Side-chain changes in a minibinder against an antibiotic biosynthesis monooxygenase

The chosen site on this antibiotic biosynthesis monooxygenase, from a Verrucomicrobiae bacterium, poses a mixed chemical problem. A helix with nonpolar side chains lies beside a strand and loops bearing both acidic and basic groups, so a binder must cover the former while accommodating the latter. All structures and binding outcomes here are computed by structure prediction, not measured in the laboratory.

Target sequence: MLAIIVHIKAKPDCIEPLLEALADNAKHSNQEPGCHKWEYSRRLDDPTEFAIYEIYDDADAFQAHLDSDHFKRWFAVAPTLWESKESGRYEVL

Starting binder, 92 residues: SKKKLKRLIHKILLKIIKIAIKIVKKIIKKAKKDGADPKDIKLLKSYLSDLEELYEFVSRNGDNYSAAPVIKVLLDILGKVIKLVIKIAKKR

This is the structural model for those sequences.
Amino acid sequence: MLAIIVHIKAKPDCIEPLLEALADNAKHSNQEPGCHKWEYSRRLDDPTEFAIYEIYDDADAFQAHLDSDHFKRWFAVAPTLWESKESGRYEVL
Amino acid sequence: SKKKLKRLIHKILLKIIKIAIKIVKKIIKKAKKDGADPKDIKLLKSYLSDLEELYEFVSRNGDNYSAAPVIKVLLDILGKVIKLVIKIAKKR
């Protein structure tokens, strides 16, 4: 299985719209047949930092996520809401 | 026609994003050479990654997307790059 781990540093004034975008993405991503998990969390010692943990069947399932309508909605808004974003792809052991 | 205009805008956006990627790569190379703070280099690399993801998004969708949100994202990324370049230059 494929894991995606994302770290977001939000713009301070964009936390609420970021939370709305995260909620929409999580709701629809967890309904994808190839998505096992799509979870988001706020850092305990910094309320402007968020993490996303995503698990897919494989790279084709992740590509289906990237092609989805909810990903297109997310990508149209979310990059304008963060100061920075880092992500990586991992093999689930 | 409206369809021809969307295809032209799509081709122009791909070229602009590709040029932006090349420029940011050169900025990172120069910043490394000039001994910029590693945290600033890492941040520049995250903006490069955002541009690369934007390029892939536009490429995957052909002309089947709204150009205005894509342009807004592009301008936001470039604004952050410019601010960071200015910060690095003022480090002296």

The binder meets the target through its second and third helices. Each change is made to the binder and compared with the baseline, the best design so far.

1. The binder bearing K42M is predicted to stick to the target far less well than the baseline. K42, on helix 2, forms a salt bridge with E86 on the target's strand. Methionine has similar reach but no charge, so the lost pairing is a plausible cause. The variant cannot be placed reliably on the target, leaving its contacts unknown, and K42 stays.

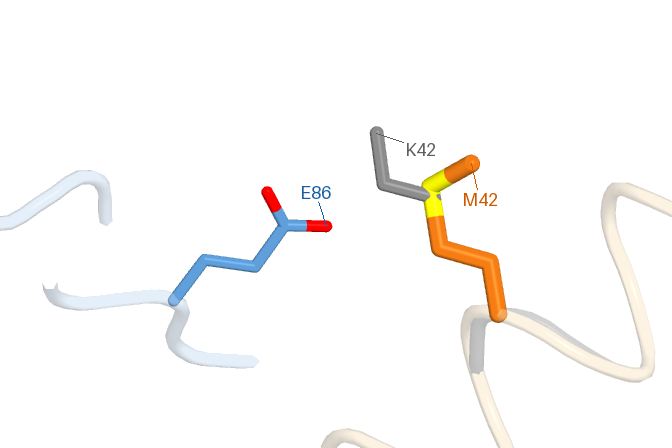
K42M near target E86, with the variant laid onto the baseline's pose and the old side chain in gray, the new in orange and the target's residues in blue. Only one of the repeated predictions is pictured each time, with dashes for its possible hydrogen bonds; the discussion ignores those that don't recur across predictions.

2. E53L likely makes the binder much looser. E53, on helix 2, both rests against target F75 and forms a salt bridge with target K85. Leucine keeps only the nonpolar contact. New contacts from binder V73 to target A76 and from binder K80 to the backbone of target P79 apparently cannot compensate, and the change is dropped.

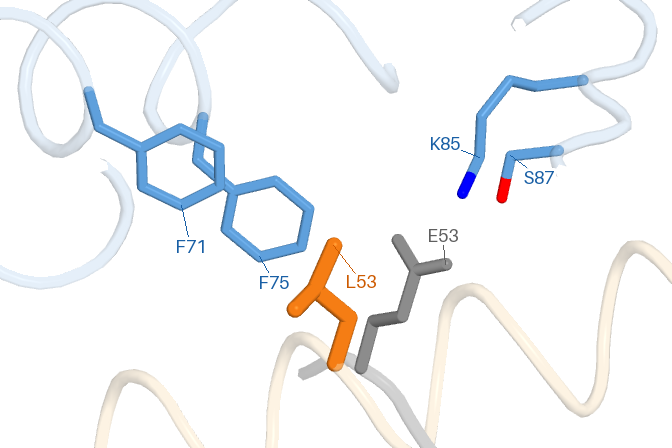
E53L with target F71, F75, K85 and S87.

3. With P69Y, predicted affinity worsens. P69, on helix 3, sits against target A76. Tyrosine touches target A76 and T80 and hydrogen-bonds to the backbone of F75, A76 and V77. Elsewhere, however, binder Y47 loses its hydrogen bond to the target E83 backbone, and binder E53 and D76 lose their packing against the target. Binder K80 gains a bond to that E83 backbone but nears the like charge of target K11. The ring may be accommodated at the expense of the wider fit, so proline remains.

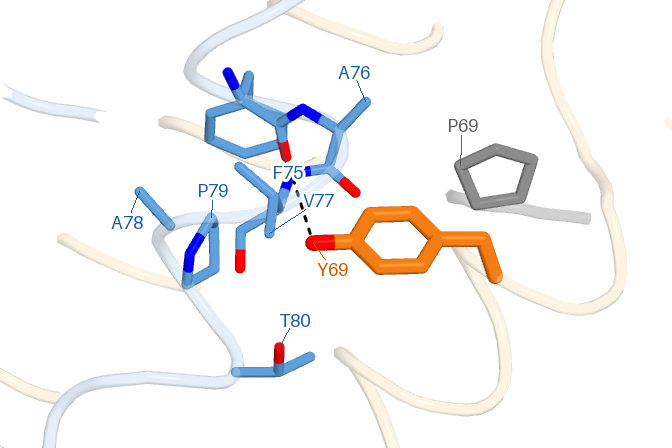
P69Y with target F75, A76, V77, A78, P79 and T80.

4. In silico, L43E should lower affinity sharply. L43, on helix 2, only grazes target E83 and S84, and the variant yields no trustworthy pose. A carboxylate here might be repelled by target E83, or the leucine might support the binder's own fold; the contacts cannot decide between these. L43 is retained.

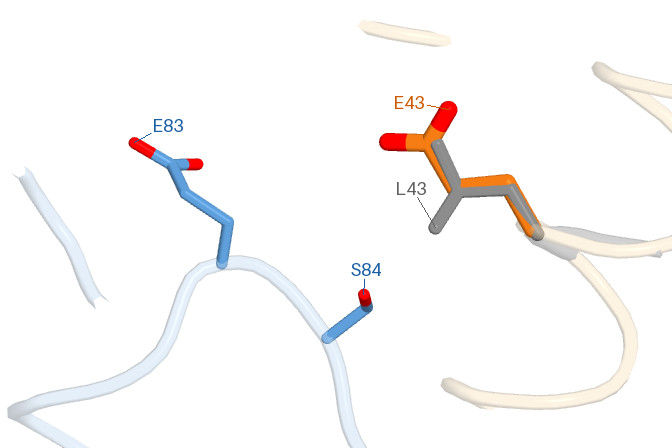
L43E near target E83 and S84, with the variant laid onto the baseline's pose.

5. Variant P69D behaves in the model as an improved binder. Aspartate touches target A76 as proline does, and binder K80 gains a hydrogen bond to the backbone of target P79. The new acid forms no salt bridge, so the benefit may be indirect, perhaps a small adjustment in how helix 3 sits. P69D enters the baseline.

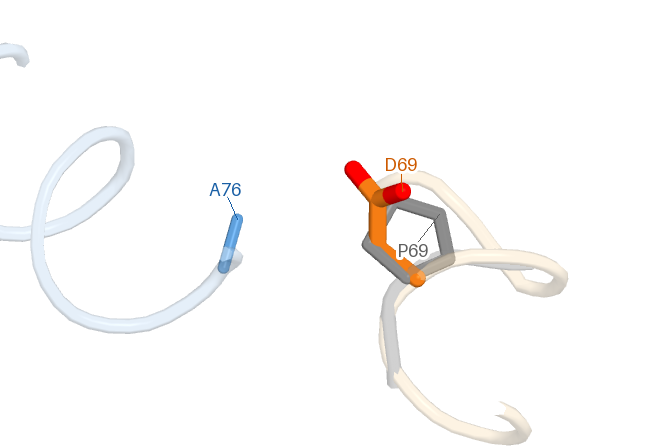
P69D with target A76.

6. L54Y probably leaves the binder holding the target less tightly. L54, on helix 2, lies against target F75. Tyrosine keeps this contact, reaches target P79 and hydrogen-bonds to the F75 backbone, but binder D50 loses its hydrogen bond to target W82. The larger side chain may disturb this neighboring polar interaction, and leucine stays.

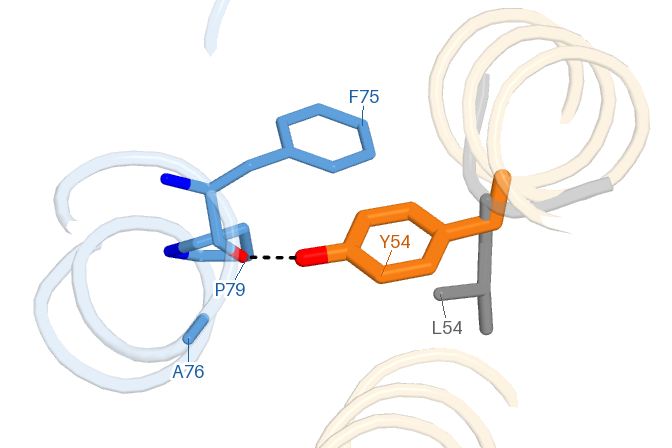
L54Y with target F75, A76 and P79.

7. The binder carrying K42Y is expected to bind far more weakly than the baseline. Tyrosine lies against target E86 and hydrogen-bonds to it, replacing the salt bridge with a neutral interaction. Together with K42M, this suggests that the positive charge matters more than contact alone. The change is set aside.

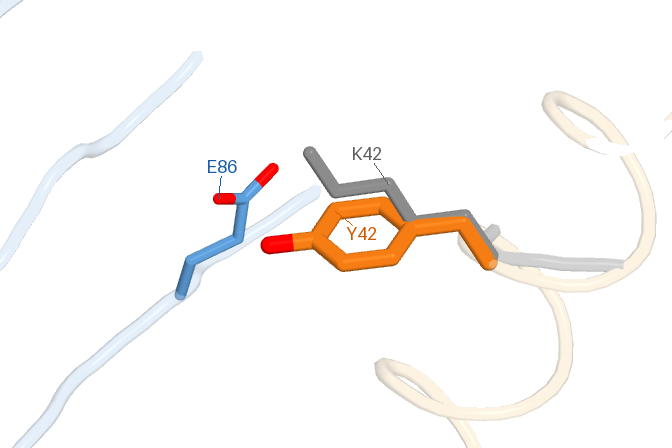
K42Y with target E86.

8. E53D likely makes the binder neither tighter nor looser. Although shorter by a methylene group, aspartate preserves both the packing against target F75 and the salt bridge with target K85. Length seems negotiable when the charge is kept. With no clear gain, the baseline retains E53.

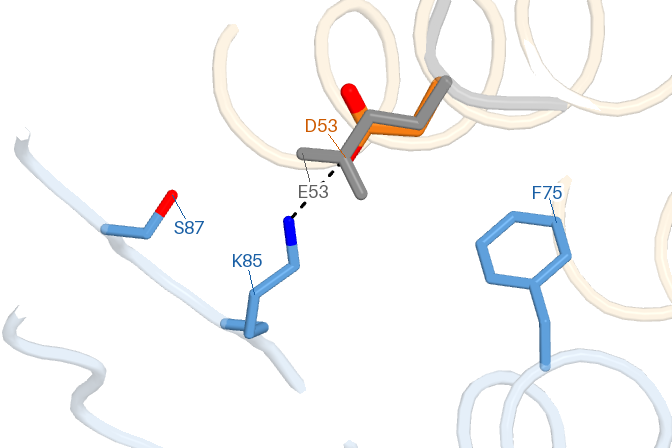
E53D with target F75, K85 and S87.

9. With F57M, predicted affinity is about maintained. F57, on helix 2, covers target K72 and F75. Methionine keeps only the K72 contact, while binder D50 gains packing against target W82. An aromatic ring therefore appears dispensable here, at least when another sizeable nonpolar group replaces it. F57 stays in the baseline.

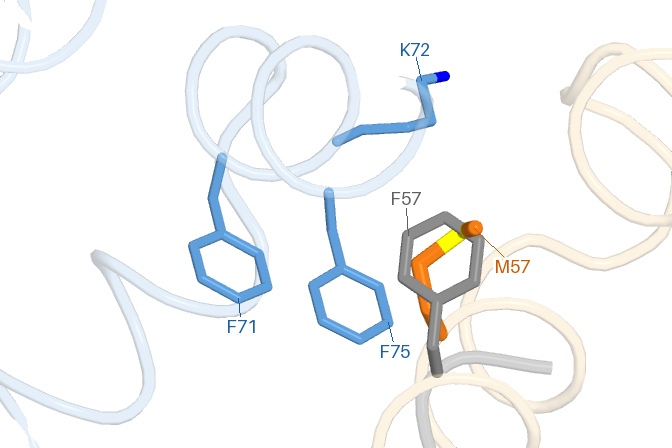
F57M with target F71, K72 and F75.

10. In silico, V73I should raise affinity. Both side chains sit on helix 3 against target P79, and isoleucine's extra carbon may fit the proline ring more closely. Meanwhile, binder Y47 and K80 lose their hydrogen bonds to the backbone of target E83 and P79, respectively, and binder D69 eases away from target A76. The contacts alone thus do not explain the gain. V73I joins P69D in the baseline.

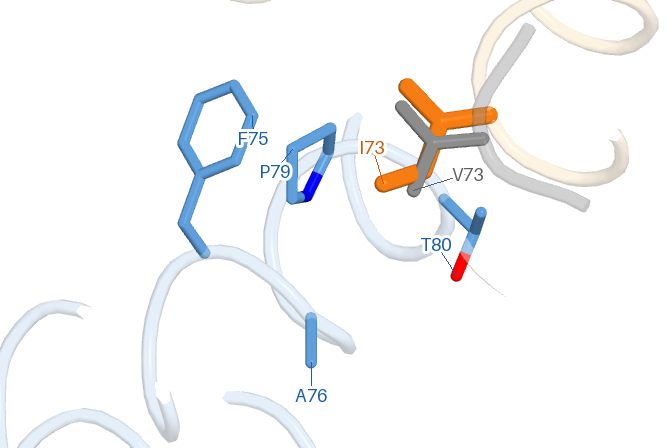
V73I with target F75, A76, P79 and T80.

11. Variant D76L is modelled as a severely compromised binder. D76, on helix 3, forms a salt bridge with K11 in a target loop. Leucine gives this up and rests against target T80, while binder D50 loses its hydrogen bond to target W82 and binder E53 loses contact with target F75. The charge pair may help position the wider interface, and D76 is kept.

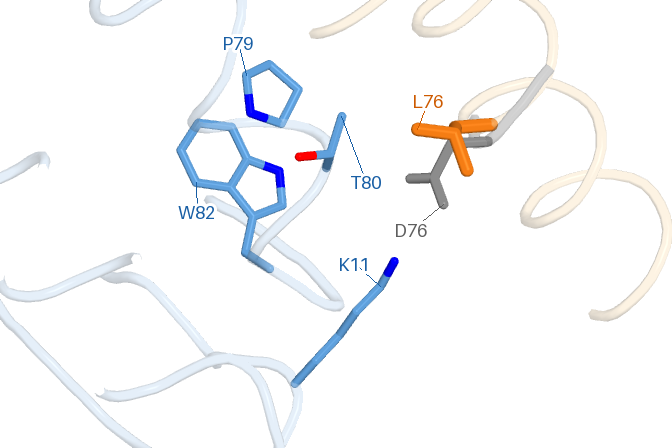
D76L with target K11, P79, T80 and W82.

12. E53Q probably weakens the binder's hold on the target. Glutamine is close to glutamate in shape and still touches target F75, but it offers target K85 a neutral hydrogen bond in place of the salt bridge. This points to charge as the useful property, and the change is not adopted.

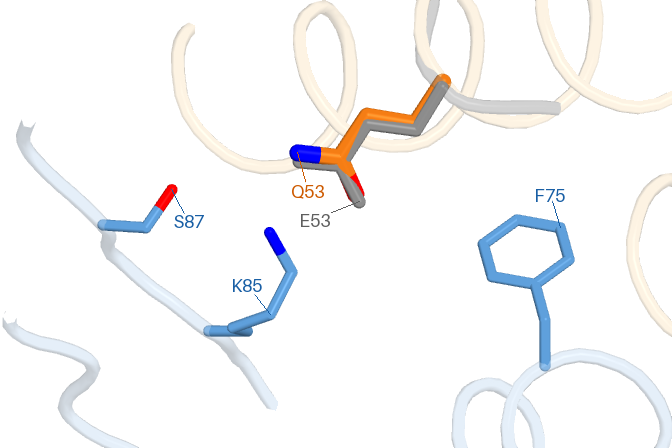
E53Q with target F75, K85 and S87.

13. The binder bearing D69Y is predicted to adhere far less well than the baseline. D69 now makes only marginal contact with target A76. Tyrosine packs against that residue, and binder Y47 regains its hydrogen bond to the target E83 backbone, so the contacts do not account for the decline. Tyrosine has nevertheless fared poorly here in both backgrounds, and D69 remains.

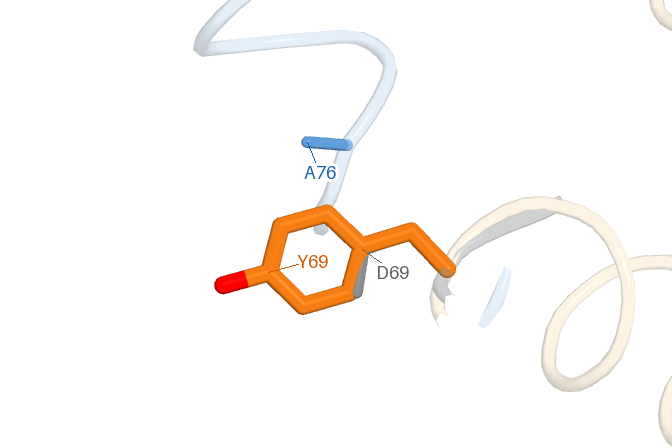
D69Y with target A76.

14. D69M likely leaves binding about as tight as in the baseline. Methionine makes fuller contact with target A76, while binder E53 loses its packing against target F75. Position 69 therefore does not seem to require a negative charge, and a flexible chain may fit where a bulky ring does not. The baseline is unchanged.

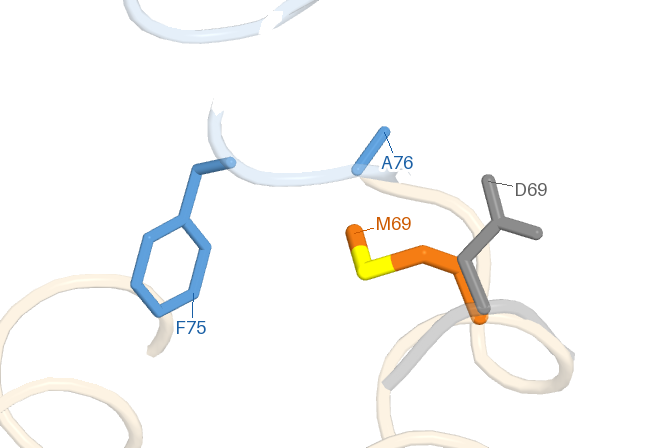
D69M with target F75 and A76.

15. With D76Q, computed affinity falls steeply. Glutamine hydrogen-bonds to target K11 and touches target T80, but the salt bridge is gone. As with D76L, binder D50 also loses its hydrogen bond to target W82. Polarity without charge appears insufficient, and aspartate stays.

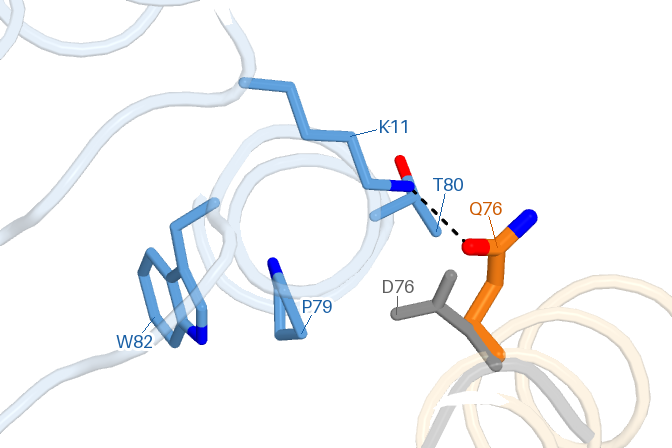
D76Q with target K11, P79, T80 and W82.

16. In silico, E53N should greatly reduce affinity. Asparagine still touches target F75 but no longer engages target K85, and binder D50 loses its own salt bridge to that lysine. Since the similarly sized aspartate is tolerated, the missing charge is the likely cause, perhaps compounded by a reach shorter than glutamine's. E53 is retained.

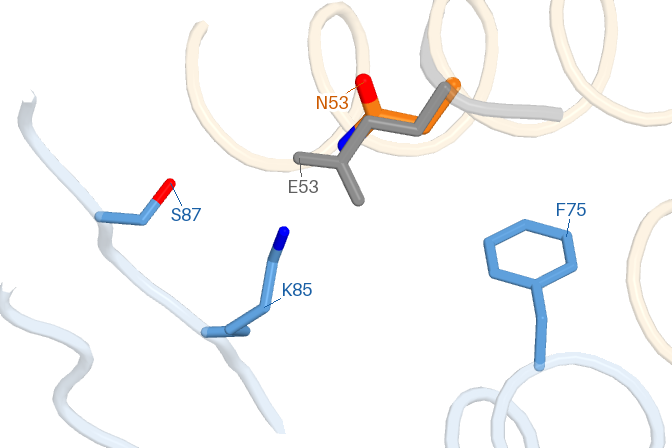
E53N with target F75, K85 and S87.

The best design overall is P69D+V73I. It is predicted to bind better than the starting design, and its interface is modelled with confidence.

Final binder: SKKKLKRLIHKILLKIIKIAIKIVKKIIKKAKKDGADPKDIKLLKSYLSDLEELYEFVSRNGDNYSAADVIKILLDILGKVIKLVIKIAKKR

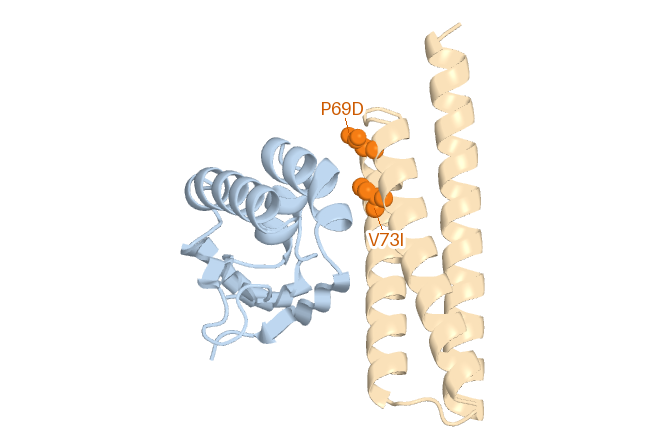
The whole final complex, with the target in pale blue, the binder in pale orange and the side chains that differ from the start as orange spheres.

The predictions favor complementary charges around a nonpolar patch. Target E86 calls for a positive partner, lysine at binder position 42. Target K85 calls for glutamate or aspartate at binder position 53, and target K11 for aspartate at binder position 76. Every neutral replacement tried at these positions lowers predicted affinity, even those that keep a hydrogen bond. Binder D50, which engages target W82 and K85, and binder R60, which pairs with target D67, also belong to the modelled interface but are not varied.

Over the nonpolar patch, the predictions favor leucine at binder position 54 against target F75, phenylalanine or methionine at 57 against target K72, and isoleucine at 73 against target P79. Near target A76, aspartate or methionine suits binder position 69. They disfavor tyrosine at binder positions 54 and 69, despite its added contacts, and glutamate in place of binder L43 beside target E83.